How does an antibody grip a surface where bulky nonpolar side chains sit among charges of both signs? This site on a DUF427 domain-containing protein from Actinomycetota mixes tryptophans and leucines with arginines, a lysine and a glutamate. A binder must cover the greasy parts while leaving each charge either a partner or access to water.

Target sequence: MTKAVFDGVVLAESDDVKVVEGMTYFPLESLTEGVLLDSPTTSRCVWKGKARYWHVQGKSEIATDAAFAYEKPWPLARRLVSDRVAFWQGVEVVED

Starting antibody Fv: VH: QITLKESGPTLVKPTQTLTLTCTVSGFSLTQYLVHWIRQPPGKALEWLGVIYTDGVTEYNAAFMSRLTITKDNSKNQVVLTMNNMDPVDTATYYCARDGTEFDPRSYWGQGTLVTVSS VL: DIQMTQSPSSLSASVGDRVTITCKASQDISDKLAWYQQKPGKAPKLLIYDTSTRATGVPDRFSGSGYGTDFTFTISSLQPEDIATYFCQQYNSLPYTFGQGTKLEIK

Structure prediction before any mutation:
């Protein structure tokens, strides 16, 4: 069981994660409701495509752009990152 | 520092099987994909295939009948096996890793020239 | 497979010149195009991805433009160290395919 945790909030928890480039991708259906806040931030990867970002809501803090997903992944990334979200920047990923 | 290095025979006879090893350093094969690409002398690069972090492979259909890519994560090695070599398979063979959204460059081995001749 | 056709196949220019190379895809690849530099006996080096975005450490004299099927690579002021073969690559669909290359020489 893998969990993503920020500021006392479990953001996601799943046995079905993918690790790509050191980032843990959680199924979208494993997200805790209400933890992602809209952000205009995007980035581009040379093989995965365009990433969309969200801010992450903790109990008392917000982690800026700490979640991202590839909503239309390119060919090689599809099986790895489709319908998944990854966390970084202050979000801890732990295994039981 | 991220490095990839191809090793194996430089001369192969027609019909023989080629085995090349890509040894990687500075990153984990459990977290990154590795590609094999070749370049016949004076010609365009040809993408051969890729091995995913979980060991699943994807091959260029033009080569898939005689191409196998495997890896050993603990040895930092990715292995290309190509059966039934022919003189037209003479090429420099590269292994490569993609960049990321946080490190947008590509990483290639130096390449190894394989000559297929009797 | 998507065929990538480059023009010209070779080119000779002087230091300081503006150099332009074109690449044409046989199908729409939107902006999924990269440019590489390859020096003799060396591995290819990524210069441009997503048509116009420079990779890490690439000088700003290198640029790219285009969309769909027609793409252009430009060196704004040619330097002696730019002697190389340049080629495009599409990554819109598998298999990934490459242009045949343009050999650039200094007069």
């Amino acid at each position: 069981m893998t969990k993503a945790v920020f500021d006392g909030v479990v953001l996601a928890e799943s046995d079905d994660v993918k690790v790509v480039e050191g980032m843990t991708y959680f199924p979208l259906e494993s997200l805790t409701e209400g933890v992602l806040l809209d952000s205009p931030t995007t980035s581009r990867c040379v093989w995965k495509g365009k990433a969309r970002y969200w801010h992450v809501q903790g109990k008392s803090e917000i982690a800026t752009d700490a979640a991202f997903a590839y909503e239309k992944p390119w060919p090689l990334a599809r099986r790895l990152v489709s319908d998944r979200v990854a966390f970084w920047q202050g979000v801890e990923v732990v295994e039981d | 520092q991220i490095t990839l290095k191809e090793s194996g025979p430089t001369l192969v006879k027609p019909t023989q099987t080629l085995t090349l090893t890509c040894t990687v350093s500075g990153f984990s094969l459990t977290q990154y994909l590795v590609h094999w690409i070749r370049q016949p002398p004076g010609k365009a690069l040809e993408w051969l295939g890729v091995i995913y972090t979980d060991g699943v492979t994807e091959y260029n259909a033009a080569f898939m009948s005689r191409l196998t890519i495997t890896k050993d994560n603990s040895k930092n090695q990715v292995v290309l096996t190509m059966n039934n070599m022919d003189p037209v398979d003479t090429a420099t063979y590269y292994c490569a890793r993609d960049g990321t959204e946080f490190d947008p460059r590509s990483y290639w081995g130096q390449g190894t020239l394989v000559t297929v001749s009797s | 497979d998507i065929q990538m056709t480059q023009s010209p196949s070779s080119l000779s220019a002087s230091v300081g010149d503006r150099v332009t190379i074109t690449c044409k895809a046989s199908q729409d690849i939107s902006d999924k195009l990269a440019w590489y530099q390859q020096k003799p006996g060396k591995a290819p080096k990524l210069l441009i991805y997503d048509t116009s975005t420079r990779a890490t450490g690439v000088p700003d004299r290198f640029s790219g433009s285009g969309y769909g099927t027609d793409f252009t690579f430009t060196i704004s002021s040619l330097q002696p160290e730019d002697i190389a073969t340049y080629f495009c690559q599409q990554y819109n669909s598998l298999p990934y395919t490459f242009g045949q290359g343009t050999k650039l020489e200094i007069k």

The prefixes H: and L: mark the binder's heavy and light chains, and unprefixed residues belong to the target. Numbering is sequential along each chain and follows no antibody scheme. All structures and outcomes here are computed predictions, untested by experiment. Each variant is built on and compared with the working design, the best so far.

## Variant 1: H:F102S

H:Phe102, in CDR-H3, rests against Trp88. If H:F102S is introduced, binding is predicted to weaken greatly. No reliable pose emerges, but serine is presumably too small and polar to replace a ring lying against tryptophan.

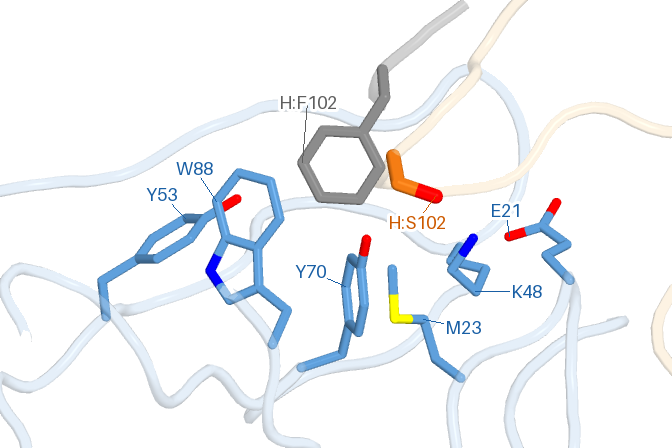
H:F102S laid onto the earlier pose, with the old side chain gray, the new one orange, and target residues including Met23, Tyr53 and Trp88 blue. Only one of the repeated predictions is pictured each time, with dashes for its possible hydrogen bonds; the description keeps to bonds found in a majority of the models.

## Variant 2: H:F102P and L:Y91F

These mutations replace the same Trp88 partner and L:Tyr91, which meets Trp74 from CDR-L3. The predicted outcome is a loss of affinity. The complex cannot be placed with confidence. Losing the H:Phe102 ring is again a plausible cause, though the two effects are not separated.

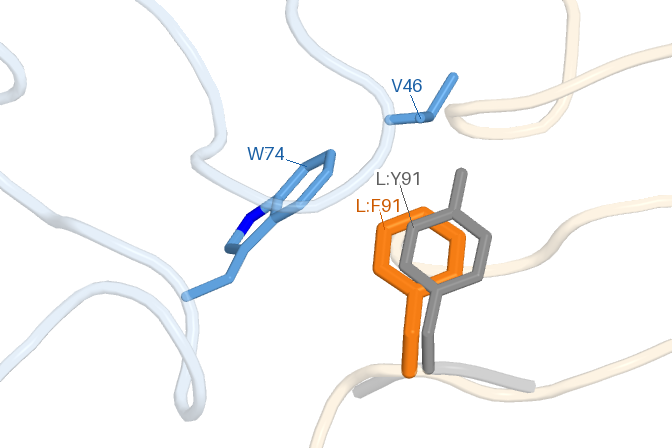
L:Y91F beside Val46 and Trp74.

## Variant 3: H:T57I and L:K32V

H:Thr57 in CDR-H2 has no lasting target contact, while L:Lys32 in CDR-L1 lies against Trp74. From what the model says, this pair likely enhances binding greatly, and both mutations are carried forward. L:Val32 keeps the Trp74 contact, H:Ile57 still has no partner, and L:Tyr49 now reaches Cys45. A compact nonpolar group may suit the indole better than a flexible, charged one, but an indirect contribution from H:Ile57 remains possible.

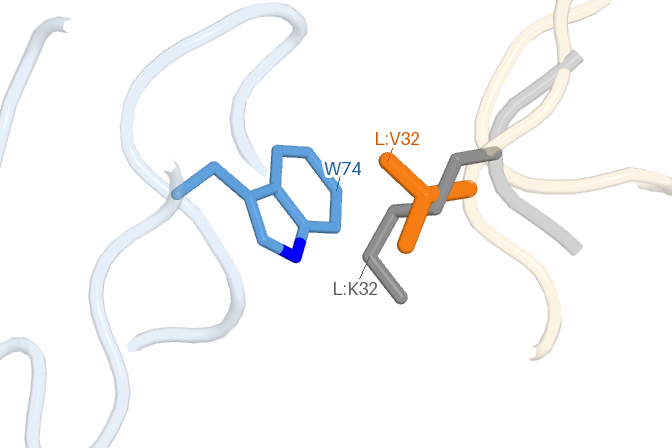
L:K32V beside Trp74.

## Variant 4: H:D54T and L:Y49N

H:Asp54 in CDR-H2 forms a salt bridge with Arg79, and the framework residue L:Tyr49 covers Arg44, Cys45 and Val46. Introduced together, these mutations are a severe setback for predicted binding. No dependable pose results. Threonine lacks the charge and asparagine the broad ring, so either could be responsible.

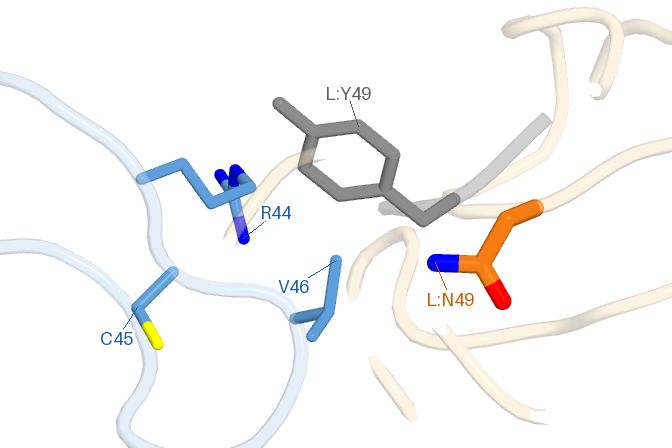
L:Y49N with Arg44, Cys45 and Val46.

## Variant 5: H:Y32K

H:Tyr32 in CDR-H1 leans on Glu21. Modelled against the target, H:Y32K shows a loss in affinity. Lysine does form a salt bridge with Glu21, but the backbone hydrogen bonds from H:Gln31 to Glu21 and from H:Gly99 to Trp47 disappear, as does the H:Thr100 contact with Glu21. The ion pair apparently cannot repay the disturbance around it.

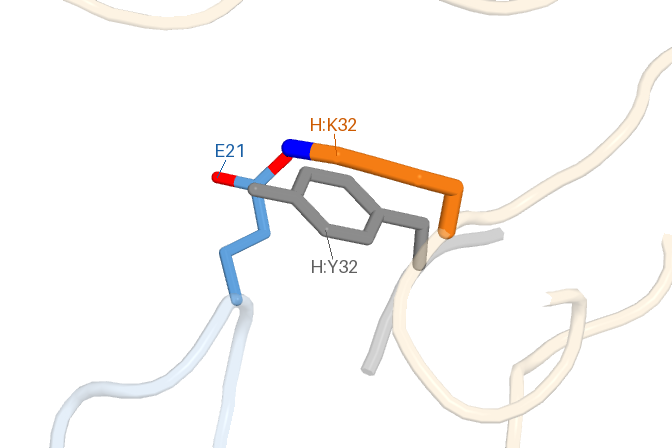
H:Y32K beside Glu21.

## Variant 6: H:Y32R

Arginine now replaces the same tyrosine against Glu21. This variant's computed affinity is far lower than that of the working design. The salt bridge forms again, and the same three contacts vanish. Together, the two cations suggest that the tyrosine ring helps position its neighbours.

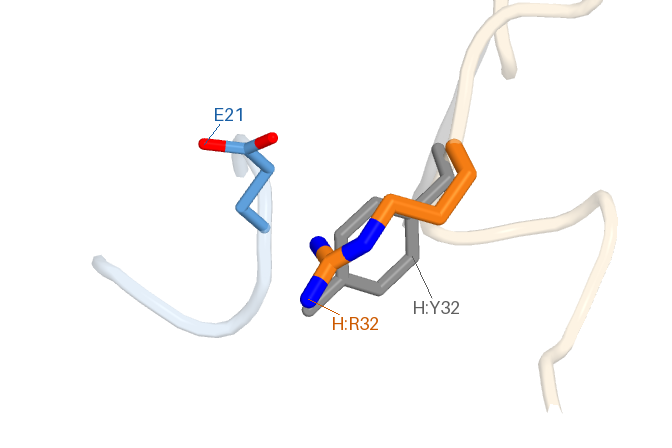
H:Y32R beside Glu21.

## Variant 7: H:T53N

H:Thr53 in CDR-H2 only grazes Val19, on a target strand. If H:T53N is introduced, binding is expected to improve, and the mutation joins the working design. Asparagine hydrogen-bonds to the Val19 backbone and touches Val20. Elsewhere, L:Thr53 meets Arg44 and H:Gly99 loses its bond to Trp47. The longer amide probably reaches a backbone group that threonine cannot.

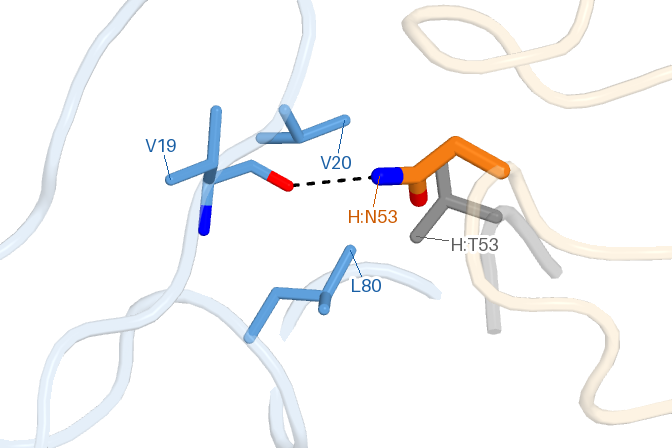
H:T53N with Val19, Val20 and Leu80.

## Variant 8: H:L33V and L:Y91F

H:Leu33 in CDR-H1 contacts Trp47, and L:Tyr91 contacts Trp74. For this pair, the prediction is reduced affinity. Both tryptophan contacts survive, L:Phe91 adds Val46, and the H:Gly99 bond returns, but H:Asn53 leaves Val20 and L:Thr53 leaves Arg44. These mixed changes do not clearly explain the result.

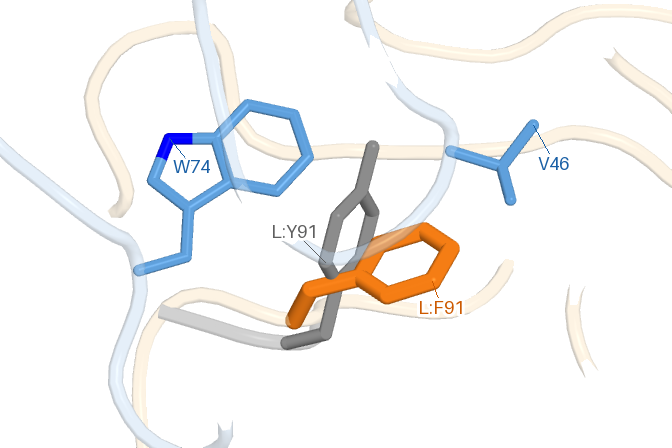
L:Y91F with Val46 and Trp74.

## Variant 9: H:G99R and H:F102R

In CDR-H3, H:Gly99 skims Glu21, Cys45, Val46 and Trp47, while H:Phe102 sits against Trp88. According to the model, two arginines here likely diminish binding sharply. No trustworthy pose is found. Crowding at the glycine position and loss of the aromatic ring are both reasonable suspects.

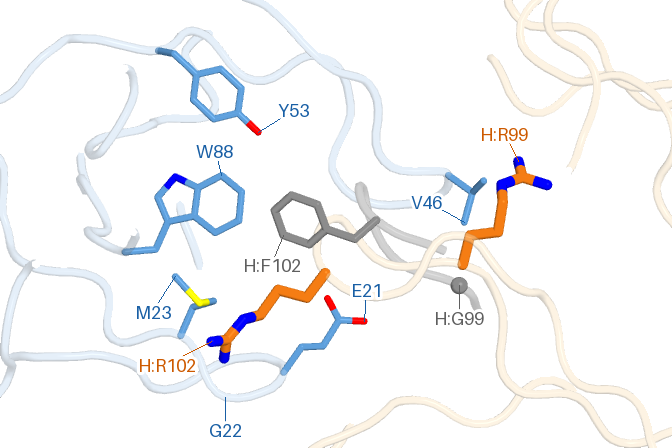
H:G99R and H:F102R with target residues including Glu21, Met23, Val46 and Trp88.

## Variant 10: H:V56Q and L:Y49I

H:Val56 in CDR-H2 touches Arg79, and L:Tyr49 spans Arg44 to Val46. In this binder, the two mutations are a predicted setback for binding. H:Gln56 retains Arg79, but L:Ile49 reaches only Val46. Reduced coverage there may outweigh the packing that the heavy chain gains on Leu76, Phe68 and Met23, although glutamine could also carry a cost.

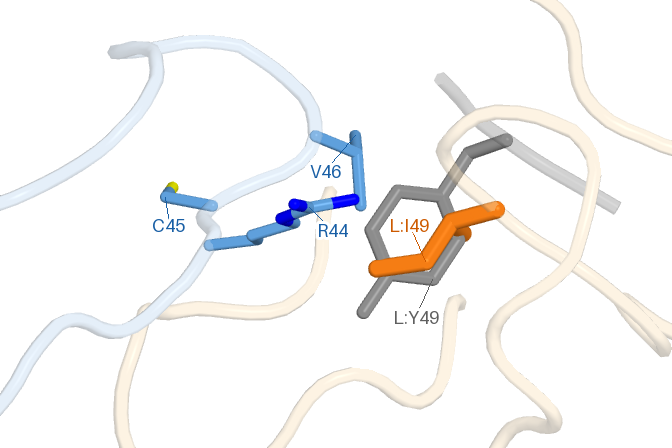
L:Y49I with Arg44, Cys45 and Val46.

## Variant 11: L:S30D

L:Ser30 in CDR-L1 makes no persistent contact. Assessed against the target, L:S30D shows essentially no change in computed affinity and is not kept. Aspartate also finds no partner, which probably explains the indifference, despite some added CDR-H3 packing on Met23 and Phe68.

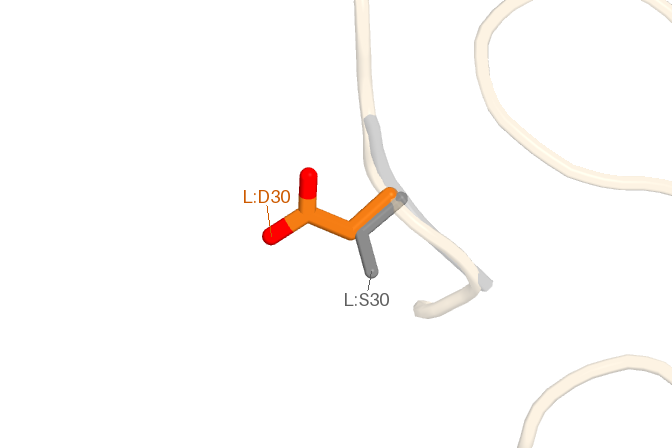
L:S30D, with no target residue near enough to draw.

## Variant 12: L:D31S and L:Y91L

L:Asp31 in CDR-L1 has no stable partner on the target, whereas L:Tyr91 rests on Trp74. This variant's predicted affinity is higher than the working design's, so both mutations are kept. L:Ser31 remains unengaged, and L:Leu91 merely brushes Val46, Trp74 and Pro75. However, H:Glu58 gains Leu76, H:Glu101 gains Phe68, and H:Gly99 recovers its bond to Trp47. A smaller side chain may let the heavy chain settle closer, or removing the charge may help.

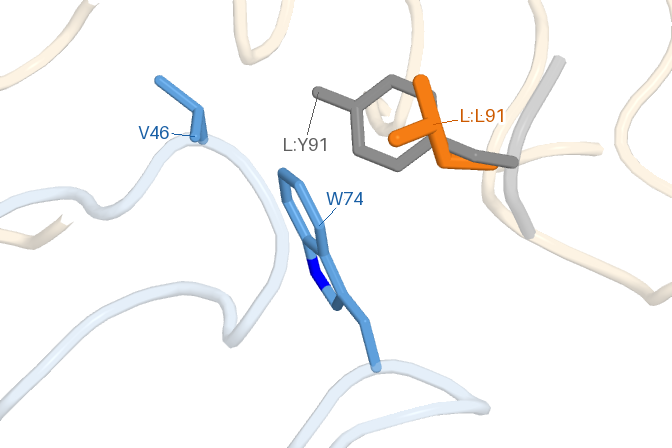
L:Y91L with Val46 and Trp74.

## Variant 13: H:V56M

H:Val56 lies against Arg79, on a target helix. If H:V56M is introduced, predicted binding stays about the same, and valine is retained. Methionine makes the same contact, so its extra length seems to offer nothing.

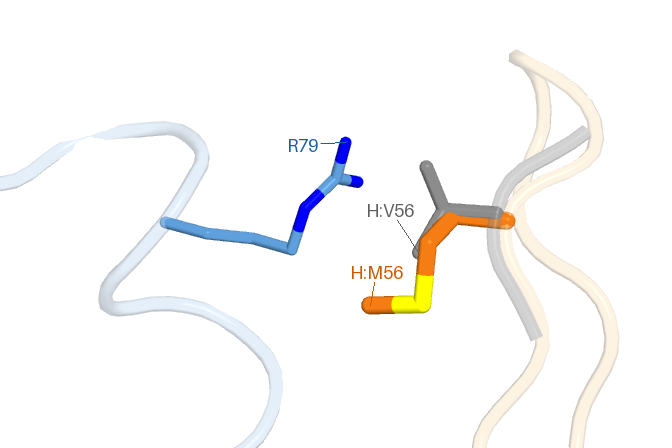
H:V56M beside Arg79.

## Variant 14: H:T100K and H:E101D

In CDR-H3, H:Thr100 touches Glu21. H:Glu101 sits near that like charge while pairing with Lys48, touching Phe68 and hydrogen-bonding to Tyr70. The predicted outcome is no appreciable change in affinity, and neither mutation is adopted. H:Asp101 preserves these interactions, and H:Lys100 touches Glu21 without a salt bridge. H:Phe102 trades Met23 and Phe68 for Tyr53. The conserved polar network may account for the even result.

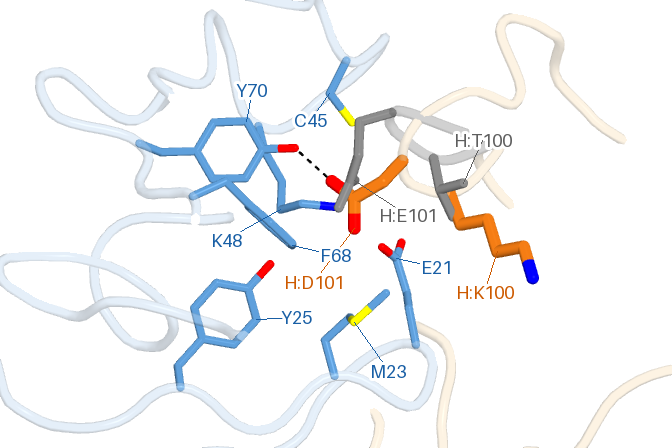
H:T100K and H:E101D with target residues including Glu21, Lys48, Phe68 and Tyr70.

## Variant 15: H:H35V and H:T100Y

H:His35 in CDR-H1 scarcely reaches Leu76, and H:Thr100 contacts Glu21. The model indicates that this pair likely diminishes binding. Both positions keep their partners, and new packing appears on Trp74, Pro75 and Leu76, but CDR-H3 loses Phe68 and H:Glu58 loses Leu76. Either size change could be shifting how the antibody sits.

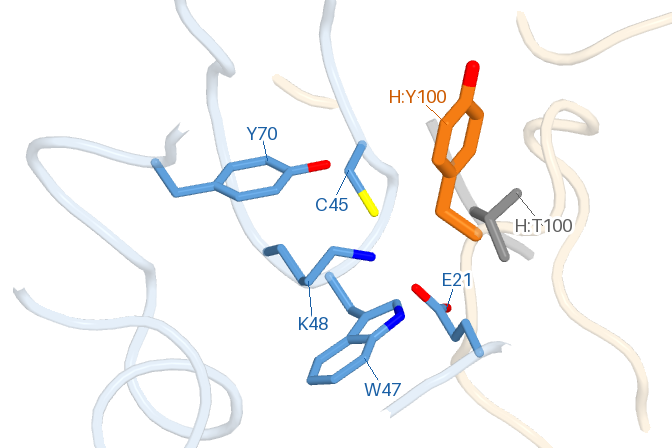
H:T100Y with target residues including Glu21, Trp47 and Lys48.

## Variant 16: L:V32L and L:Y49R

L:Val32 meets Trp74, while L:Tyr49 covers Arg44 to Val46 and hydrogen-bonds to the Arg44 backbone. Introduced into this binder, the pair is a major setback for modelled binding. Both replacements keep those contacts, although packing on Val20, Leu76 and Pro75 is reduced elsewhere. The contacts alone do not explain so large a drop. Repulsion between L:Arg49 and Arg44, or crowding by leucine, may contribute.

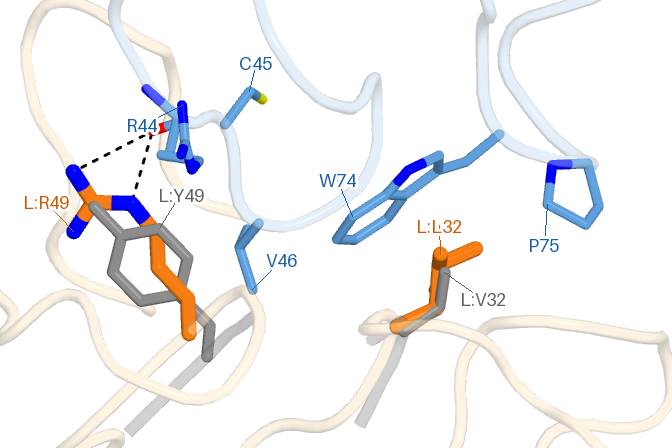
L:V32L and L:Y49R with Arg44, Cys45, Val46, Trp74 and Pro75.

## What this target wants

The best design overall is variant 12, carrying H:T53N, H:T57I, L:D31S, L:K32V and L:Y91L. Its interface is modelled with confidence, and its predicted binding is far better than that of the start.

Final sequence: VH: QITLKESGPTLVKPTQTLTLTCTVSGFSLTQYLVHWIRQPPGKALEWLGVIYNDGVIEYNAAFMSRLTITKDNSKNQVVLTMNNMDPVDTATYYCARDGTEFDPRSYWGQGTLVTVSS VL: DIQMTQSPSSLSASVGDRVTITCKASQDISSVLAWYQQKPGKAPKLLIYDTSTRATGVPDRFSGSGYGTDFTFTISSLQPEDIATYFCQQLNSLPYTFGQGTKLEIK

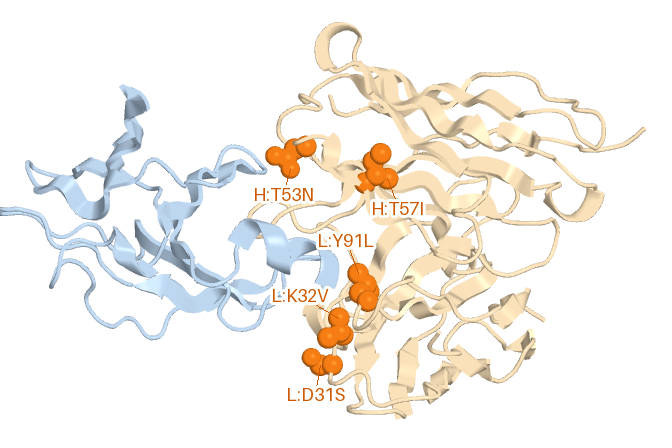
The whole final complex, with the target pale blue, the binder pale orange, and side chains that differ from the start as orange spheres.

The predictions favor nonpolar partners for the tryptophans: H:Phe102 on Trp88, H:Leu33 on Trp47 and a compact L:Val32 on Trp74. They also favor tyrosines at H:32 against Glu21 and at L:49 across Arg44 to Val46, with leucine at L:91. The evidence for H:33 and these light-chain positions comes only from paired mutations.

Among polar contacts, the favored design has an amide at H:53 for the Val19 backbone, H:Tyr52 for the Leu76 backbone, and acids at H:54, H:101 and L:50 facing Arg79, Lys48 and Arg44. H:Tyr52 and L:Asp50 are never varied, so their roles rest on structure alone. H:56 accepts valine or methionine, and L:30 serine or aspartate.

The predictions argue against removing the rings at H:102 and L:49, and against a cation at H:32, where a salt bridge to Glu21 comes at the expense of nearby backbone hydrogen bonds.